The surface this antibody Fv covers on its target, a DUF5659 domain-containing protein from Clostridium, is made of helices and neighbouring loops. It offers a patch of aromatic and aliphatic side chains, an arginine and several acidic residues.

Target sequence: MSSIYKTSSNNCAAFLLYFGYAFTLEEDLNNKVYFKFDATEAGFFDSLQDFKDACKDRRSVYVDYARLIYLQDFIRKSVRIYKENKKGDEVNER

Starting design: VH: QVQLVQSGAEVKKPGASVKVSCKASGYTSKRDSIHWVRQAPGQGLEWMGYIYSSNGETKYNEKFKGKATMTSDTSASTAYMELSSLRSDDTAVYYCARWIRGEHGINYWGQGTTVTVSS VL: DIVMTQSPSTLSASVGDRVTITCKASQSVVILLAWYQQKPGKAPKLLISDAKFLESGVPSRFSGSGSGTEFTLTISSLQPDDFATYFCQQNVRGRWTFGQGTKLEIK

In silico complex, binder last:
Amino acid sequence: MSSIYKTSSNNCAAFLLYFGYAFTLEEDLNNKVYFKFDATEAGFFDSLQDFKDACKDRRSVYVDYARLIYLQDFIRKSVRIYKENKKGDEVNER
Amino acid sequence: QVQLVQSGAEVKKPGASVKVSCKASGYTSKRDSIHWVRQAPGQGLEWMGYIYSSNGETKYNEKFKGKATMTSDTSASTAYMELSSLRSDDTAVYYCARWIRGEHGINYWGQGTTVTVSS
Amino acid sequence: DIVMTQSPSTLSASVGDRVTITCKASQSVVILLAWYQQKPGKAPKLLISDAKFLESGVPSRFSGSGSGTEFTLTISSLQPDDFATYFCQQNVRGRWTFGQGTKLEIK
Repeated sequence: MSSIYKTSSNNCAAFLLYFGYAFTLEEDLNNKVYFKFDATEAGFFDSLQDFKDACKDRRSVYVDYARLIYLQDFIRKSVRIYKENKKGDEVNER
Repeated sequence: QVQLVQSGAEVKKPGASVKVSCKASGYTSKRDSIHWVRQAPGQGLEWMGYIYSSNGETKYNEKFKGKATMTSDTSASTAYMELSSLRSDDTAVYYCARWIRGEHGINYWGQGTTVTVSS
Repeated sequence: DIVMTQSPSTLSASVGDRVTITCKASQSVVILLAWYQQKPGKAPKLLISDAKFLESGVPSRFSGSGSGTEFTLTISSLQPDDFATYFCQQNVRGRWTFGQGTKLEIK
């Protein structure tokens, strides 16, 4: 049984993706989109804790700025495309 | 600057075992892992598994469970991979590679250790 | 396991040619894909990470693109030093899988 971590936070998802954790998208009953991660991956909770520590304690995190900007844009586009495909599927279900 | 230096080539008979070492200079992070990758003659790269520095946790490719055993000695900055019950099709070059948890590409590879299994 | 399939397996080309190598994943790897160059007797050398980001010291004639399940490596103008074997690699969940390789040979 895999442990699943879900977040709606684009910033959390971008951080986790930057450090190598892939996600899938899911929409809940209220049409809110979540990022789903396999929390059994080695080091996942260490990376999640790093994100939380950076946000809470203002701990420095060093990143390649160009990569981070790309990942944030990719995440926004991924959510938009996911929602667009859902609308198309609803129209085509005739 | 990270360097990975592996132990020398080995020639073994079927049924024997071999233990390959991988010493990291500057092996300082508990968030690093050492991965092992094999390449049979004329073949592609095949991931075998890793050992995670912070707690000694290992993860193996299913194909190599029971064949490979990965260990580490953090005081010596050295990782080991032992292959048991060697067969001729275990003949390959074995690489170690350093992965910093969360990174997507591997810049630091050992030079490779050739293991030849022949009767 | 995520299976990575490269095409073509062998590619013959001349200096100055534009070449493209494709890598397909059996399920989405998002952008967690790297490209490596390997010459005989040597360890792989990282060229591109995160699908498109060129590593330091890699010539700008190399480029990568793609996301999800399909990725490409392009060499815009082939040079003599580029004749080698190329591998894609995914790192989803810390479990690497490699494509089978593409051998780029001089025509």

Numbering is sequential along each chain. Binder residues are marked VH or VL, and unmarked residues belong to the target. All structures and outcomes here are computed predictions, with no experimental confirmation.

In the starting model, VL Val30, VL Ile31 and VL Leu32 of CDR-L1 cover a hydrophobic area that includes Leu17, Ala22, Phe23, Leu71 and Phe74. VL Phe53 rests on Ala66, Arg67 and Tyr70, while VL Asp50 and VL Glu55 form salt bridges with Arg67. VH supplies mostly polar contacts, to target Tyr18, Asp46, Ser47 and Asp50. Each candidate is built on and compared with the baseline, the best design so far.

The first candidate, VH Asn55→Asp/VL Arg93→Gly, is predicted to bind about as tightly as the baseline. VH position 55 has no stable target contact as either amide or acid. VL Arg93 only grazes Gly20 and Glu41, and the glycine replacing it forms a main-chain hydrogen bond with the Gly20 backbone. VH Arg101 also trades Ser47 for Tyr21 and the Ala42 backbone. The rearrangement brings no net gain, and the baseline stands.

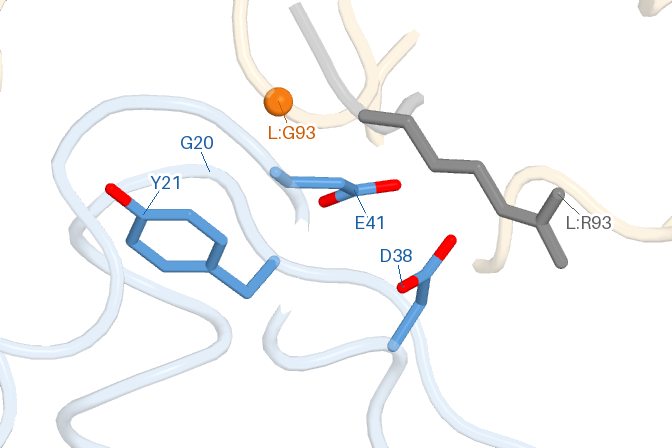
VL Arg93→Gly is shown near Gly20, Tyr21 and Glu41, with the old side chain in gray, the new residue in orange and target residues in blue. Throughout, dashed lines are the polar contacts of just the one model drawn; some don't hold up in repeat predictions, and the text doesn't count them.

For binding, VL Arg93→Gly alone is predicted to be neutral. The glycine retains a glancing contact with Glu41, and VH Arg101 again packs against Tyr21 and hydrogen-bonds to it. Although the deleted arginine lies near an acidic residue, it appears to contribute little. The baseline is unchanged.

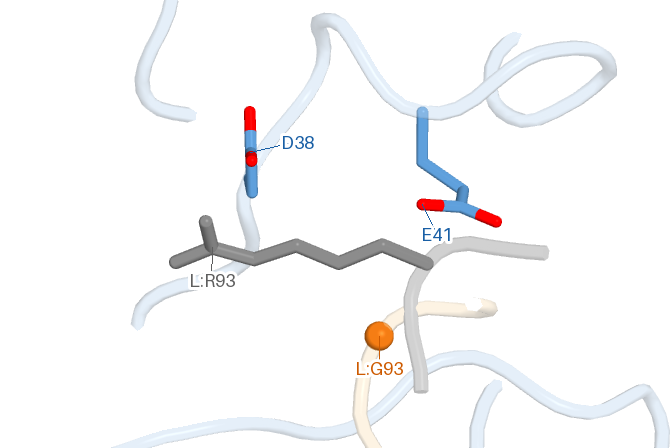
VL Arg93→Gly is shown beside target Asp38 and Glu41.

Predicted binding after VL Phe53→Lys is worse than that of the baseline. The phenylalanine in CDR-L2 lies against Ala66, Arg67 and Tyr70, whereas the lysine variant cannot be placed reliably, so its contacts are unknown. Losing the ring and bringing a positive charge near Arg67 are both plausible costs. The edit is dropped.

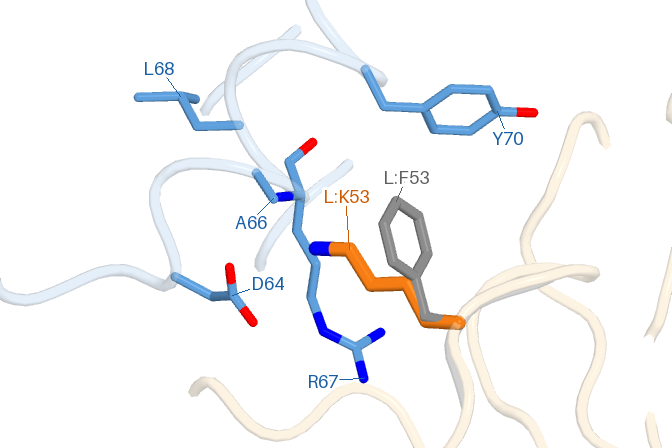
VL Phe53→Lys is shown near target Ala66, Arg67 and Tyr70, with the variant laid onto the earlier design's pose.

The VL Lys52→Gly/VL Arg93→Gly candidate is expected to bind more tightly than the baseline. VL Lys52 leans on Tyr70, while VL Gly52 hydrogen-bonds to that residue through its backbone. VL Gly93 bonds to the Gly20 backbone, and VH Arg101 leaves Ser47 for Tyr21 and the Phe19 backbone. VH Tyr52 loses its bond to Asp46, and VH His104 its packing against Tyr18. Because VL Arg93→Gly is neutral alone, the gain probably depends on VL Lys52→Gly, by itself or in combination, perhaps because the main chain can approach Tyr70. Both edits enter the baseline.

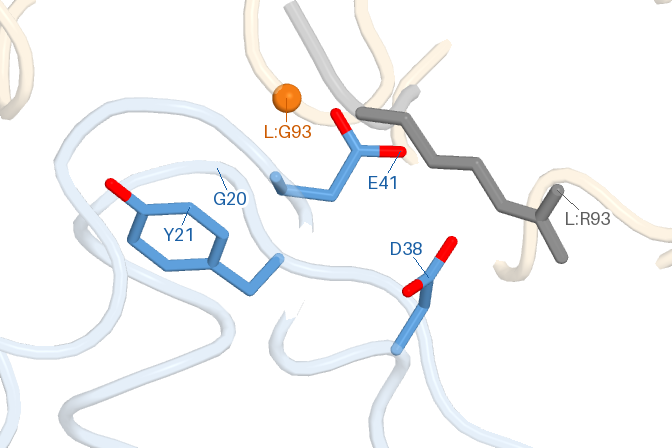
VL Arg93→Gly is shown with target Gly20, Tyr21, Asp38 and Glu41.

For binding, VH Arg101→Tyr/VL Gly52→Tyr is computed to be detrimental. In CDR-H3, VH Arg101 hydrogen-bonds to Tyr21 and the backbones of Phe19 and Ala42. The tyrosine instead lies against Phe19 and bonds to target Ser47 and Asp50. VL Tyr52 replaces the backbone bond to Tyr70 with packing, and VL Asp50 loses its hold on Tyr70 and Leu71. New VH hydrogen bonds to Tyr18, Ala42 and Asp46 evidently do not compensate. Either edit could be responsible, and neither is kept.

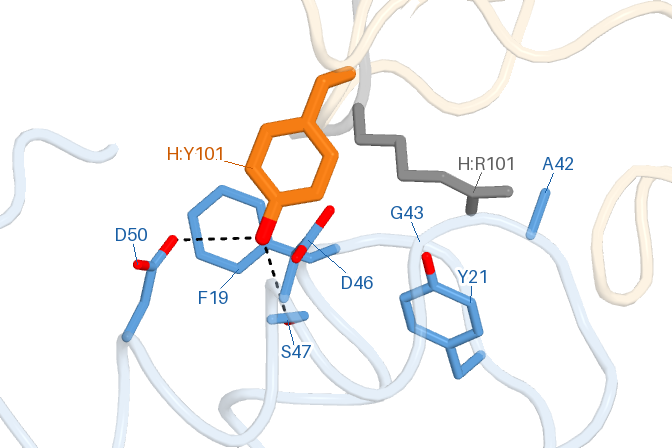
VH Arg101→Tyr is shown among target Phe19, Tyr21, Ala42, Ser47 and Asp50.

Modelled binding after VH His104→Gly is better than that of the baseline. This CDR-H3 histidine hydrogen-bonds to Asp64 and presses against Arg67, which the glycine only brushes. The contact of VL Val30 with Leu17 and the bond from VL Gly93 to Gly20 also disappear. These losses do not explain the gain, although relief of crowding near Arg67 is one possibility. The edit is carried forward.

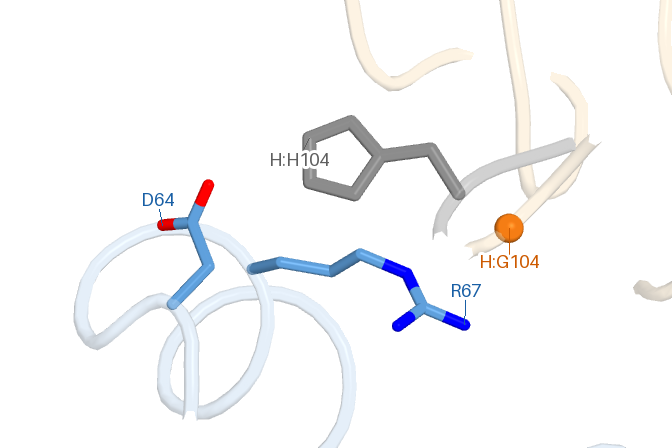
VH His104→Gly is shown beside target Asp64 and Arg67.

The VH Tyr50→Phe/VL Ser49→Gly candidate is predicted to bind less tightly than the baseline. VH Tyr50 in CDR-H2 rests on Ala42, and the framework residue VL Ser49 lightly touches Arg67. Both replacements lack a hydroxyl group, and neither holds a lasting target contact. A new salt bridge between VH Lys30 and target Asp50 seems insufficient to offset this. The cost cannot be assigned to one edit, and both are dropped.

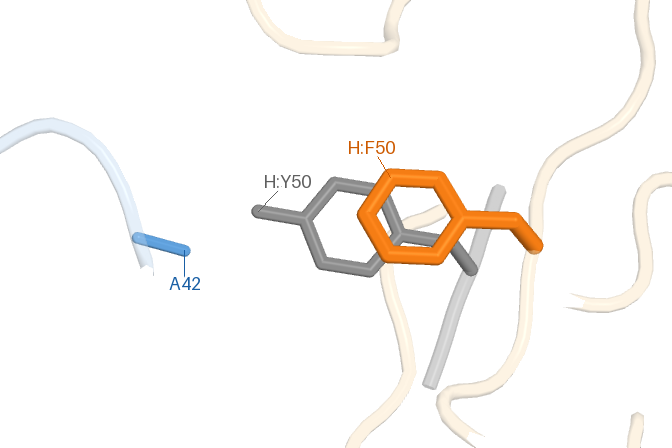
VH Tyr50→Phe is shown next to target Ala42.

VL Leu32→Phe is neutral for predicted binding. The ring keeps the leucine's contacts with Leu17, Gly20 and Ala22 and also reaches Tyr21. Elsewhere, VH Arg101 gains a bond to the Gly20 backbone and VL Ile31 meets Leu71. This CDR-L1 site seems to accept either hydrophobic side chain, with no clear reward for the added contacts. Leucine stays.

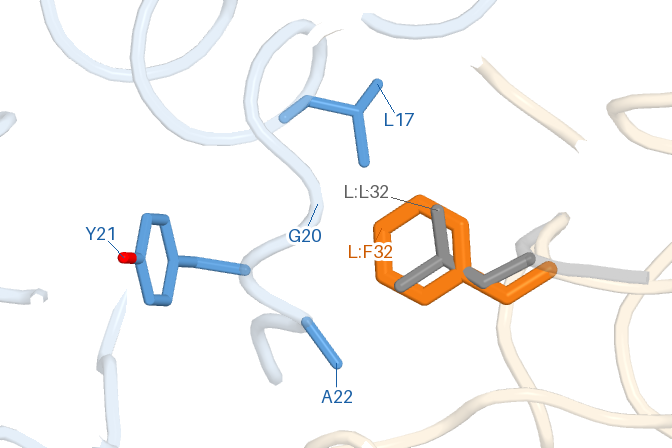
VL Leu32→Phe is shown against target Leu17, Gly20, Tyr21 and Ala22.

Binding after VH Glu57→Phe/VH Gly104→Glu is expected to be on par with that of the baseline. In CDR-H2, VH Phe57 settles against Ala42, which the glutamate only skims. VH Glu104 makes marginal contact with Asp64 and Arg67, without a salt bridge. VH Tyr52 gains a bond to Asp46 and VL Leu32 reaches Tyr21, but the VH Gly102 backbone loses its bond to Arg67. Glycine thus seems dispensable at VH position 104, though the two edits could be offsetting each other. Neither is adopted.

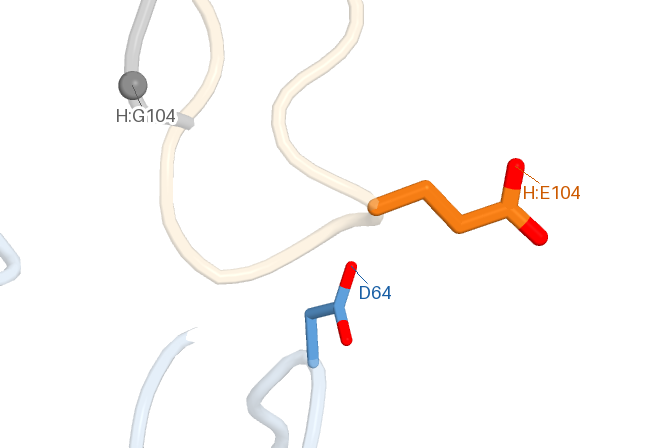
VH Gly104→Glu is shown near target Asp64, with the old binder laid onto the new pose.

With VH Arg101→Met, the Fv is predicted to bind less tightly than the baseline. Methionine preserves the packing against Tyr21 but loses the hydrogen bonds to that residue and to the Phe19 and Ala42 backbones. VL Leu32 picks up Tyr21 and VL Gly93 regains its bond to Gly20, without making up the difference. The arginine's polar tip therefore appears to matter beyond its long nonpolar stem, and arginine is retained.

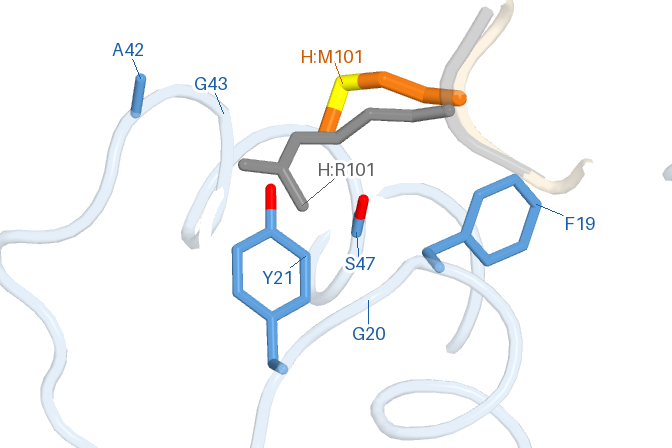
VH Arg101→Met is shown among target Phe19, Gly20, Tyr21 and Ala42.

For binding, VL Val30→Ile is computed to be beneficial. Both side chains sit against Ala22, Phe23 and Phe74, and no contact changes elsewhere. The contacts alone do not explain the gain, but isoleucine's extra carbon may fill this hydrophobic patch more snugly while preserving valine's branching near the backbone. The edit joins the baseline.

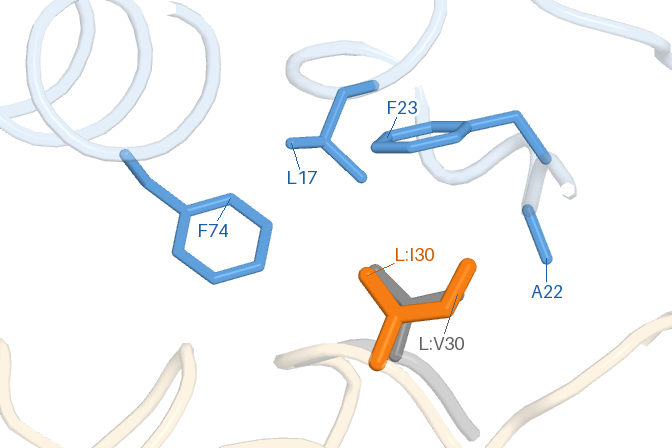
VL Val30→Ile is shown with target Leu17, Ala22, Phe23 and Phe74.

Predicted binding after VH Trp99→His is worse than that of the baseline. Neither residue contacts the target consistently, yet the salt bridge from VH Arg101 to Glu41 is lost. The large indole ring may support the CDR-H3 shape that presents this arginine, which would make the effect indirect. Tryptophan stays.

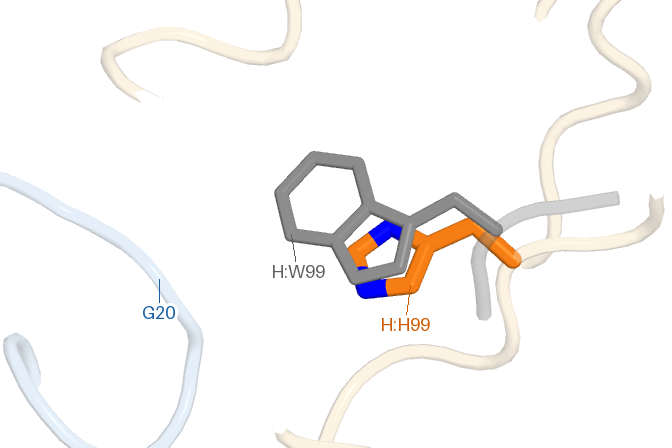
VH Trp99→His is shown near target Gly20.

The VH Arg101→Trp candidate is predicted to bind far less tightly than the baseline. Here the arginine packs against Phe19 and Tyr21, hydrogen-bonds to Tyr21 and the Phe19 backbone, and pairs with Glu41. Tryptophan keeps only the packing against Tyr21. Other binder residues gain contacts with Ala22, Ala42 and Gly43, while VL Ser67 loses Phe74. A rigid, uncharged ring apparently cannot reproduce the polar network, in line with the methionine and tyrosine variants. The edit is dropped.

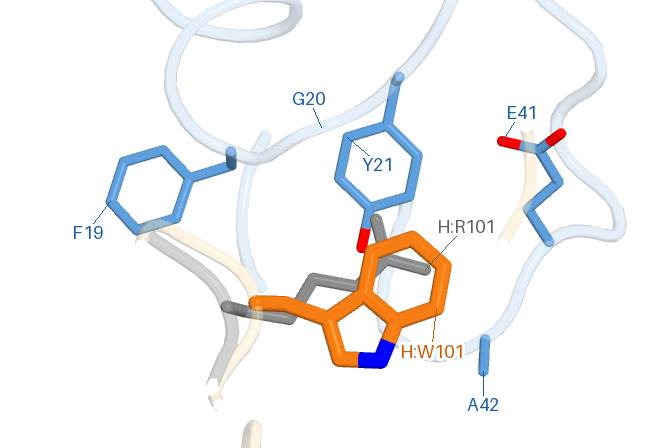
VH Arg101→Trp is shown among target Phe19, Tyr21, Glu41 and Ala42.

VL Phe53→Leu is strongly detrimental to modelled binding. Leucine still meets Arg67 and Tyr70 but no longer reaches Ala66. VH Arg101 loses its salt bridge to Glu41 and VL Ile31 loses Leu17, although VH Arg31 gains packing against Phe19 and VH Gly102 a backbone bond to Tyr18. Together with the lysine result, this suggests that the helix needs the reach and flat face of a ring, and that hydrophobicity alone is insufficient. Phenylalanine stays.

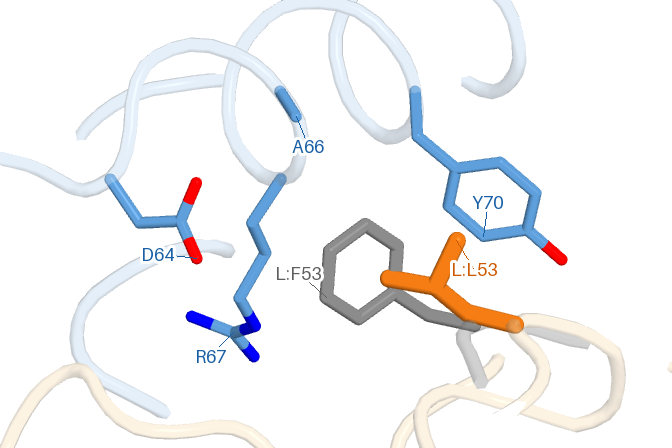
VL Phe53→Leu is shown against target Ala66, Arg67 and Tyr70.

Computed binding after VH Ile106→Met is on par with that of the baseline. Neither side chain at this CDR-H3 position has a persistent target contact, and the only change is that VL Val92 comes to rest on Ala22. A hydrophobic swap off the contact surface seems tolerated here, and the baseline stands.

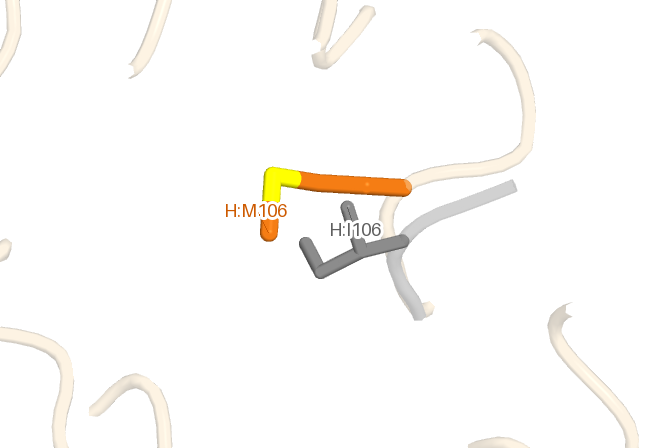
VH Ile106→Met is shown with no target residue close enough to be drawn.

The best design overall carries VH His104→Gly/VL Val30→Ile/VL Lys52→Gly/VL Arg93→Gly. Its predicted binding is far better than that of the start, and its interface is modelled with confidence.

Final design: VH: QVQLVQSGAEVKKPGASVKVSCKASGYTSKRDSIHWVRQAPGQGLEWMGYIYSSNGETKYNEKFKGKATMTSDTSASTAYMELSSLRSDDTAVYYCARWIRGEGGINYWGQGTTVTVSS VL: DIVMTQSPSTLSASVGDRVTITCKASQSVIILLAWYQQKPGKAPKLLISDAGFLESGVPSRFSGSGSGTEFTLTISSLQPDDFATYFCQQNVGGRWTFGQGTKLEIK

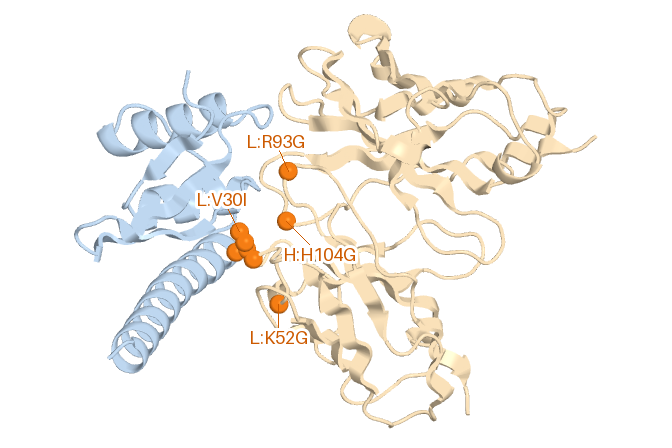
The whole final complex is shown with the target in pale blue, the binder in pale orange and the side chains that differ from the start as orange spheres.

The predictions favor a binder that covers the target's hydrophobic surface with VL and engages Phe19, Tyr21 and Glu41 through an arginine at VH 101, apparently supported by VH Trp99. In CDR-L1 they favor isoleucine at VL 30 against Ala22, Phe23 and Phe74, beside VL Ile31 and either leucine or phenylalanine at VL 32. In CDR-L2 they favor phenylalanine at VL 53 across Ala66, Arg67 and Tyr70, and probably glycine at VL 52, whose backbone bonds to Tyr70. Glycine is preferred to histidine at VH 104. The salt bridges from VL Asp50 to Arg67 and from VH Arg31 to target Asp50 appear in both the starting and final models, though no edit tests them.

The changes to avoid, on these predictions, are an uncharged hydrophobic or aromatic residue at VH 101, lysine or leucine at VL 53, histidine at VH 99, and the joint loss of the hydroxyl groups of VH Tyr50 and VL Ser49.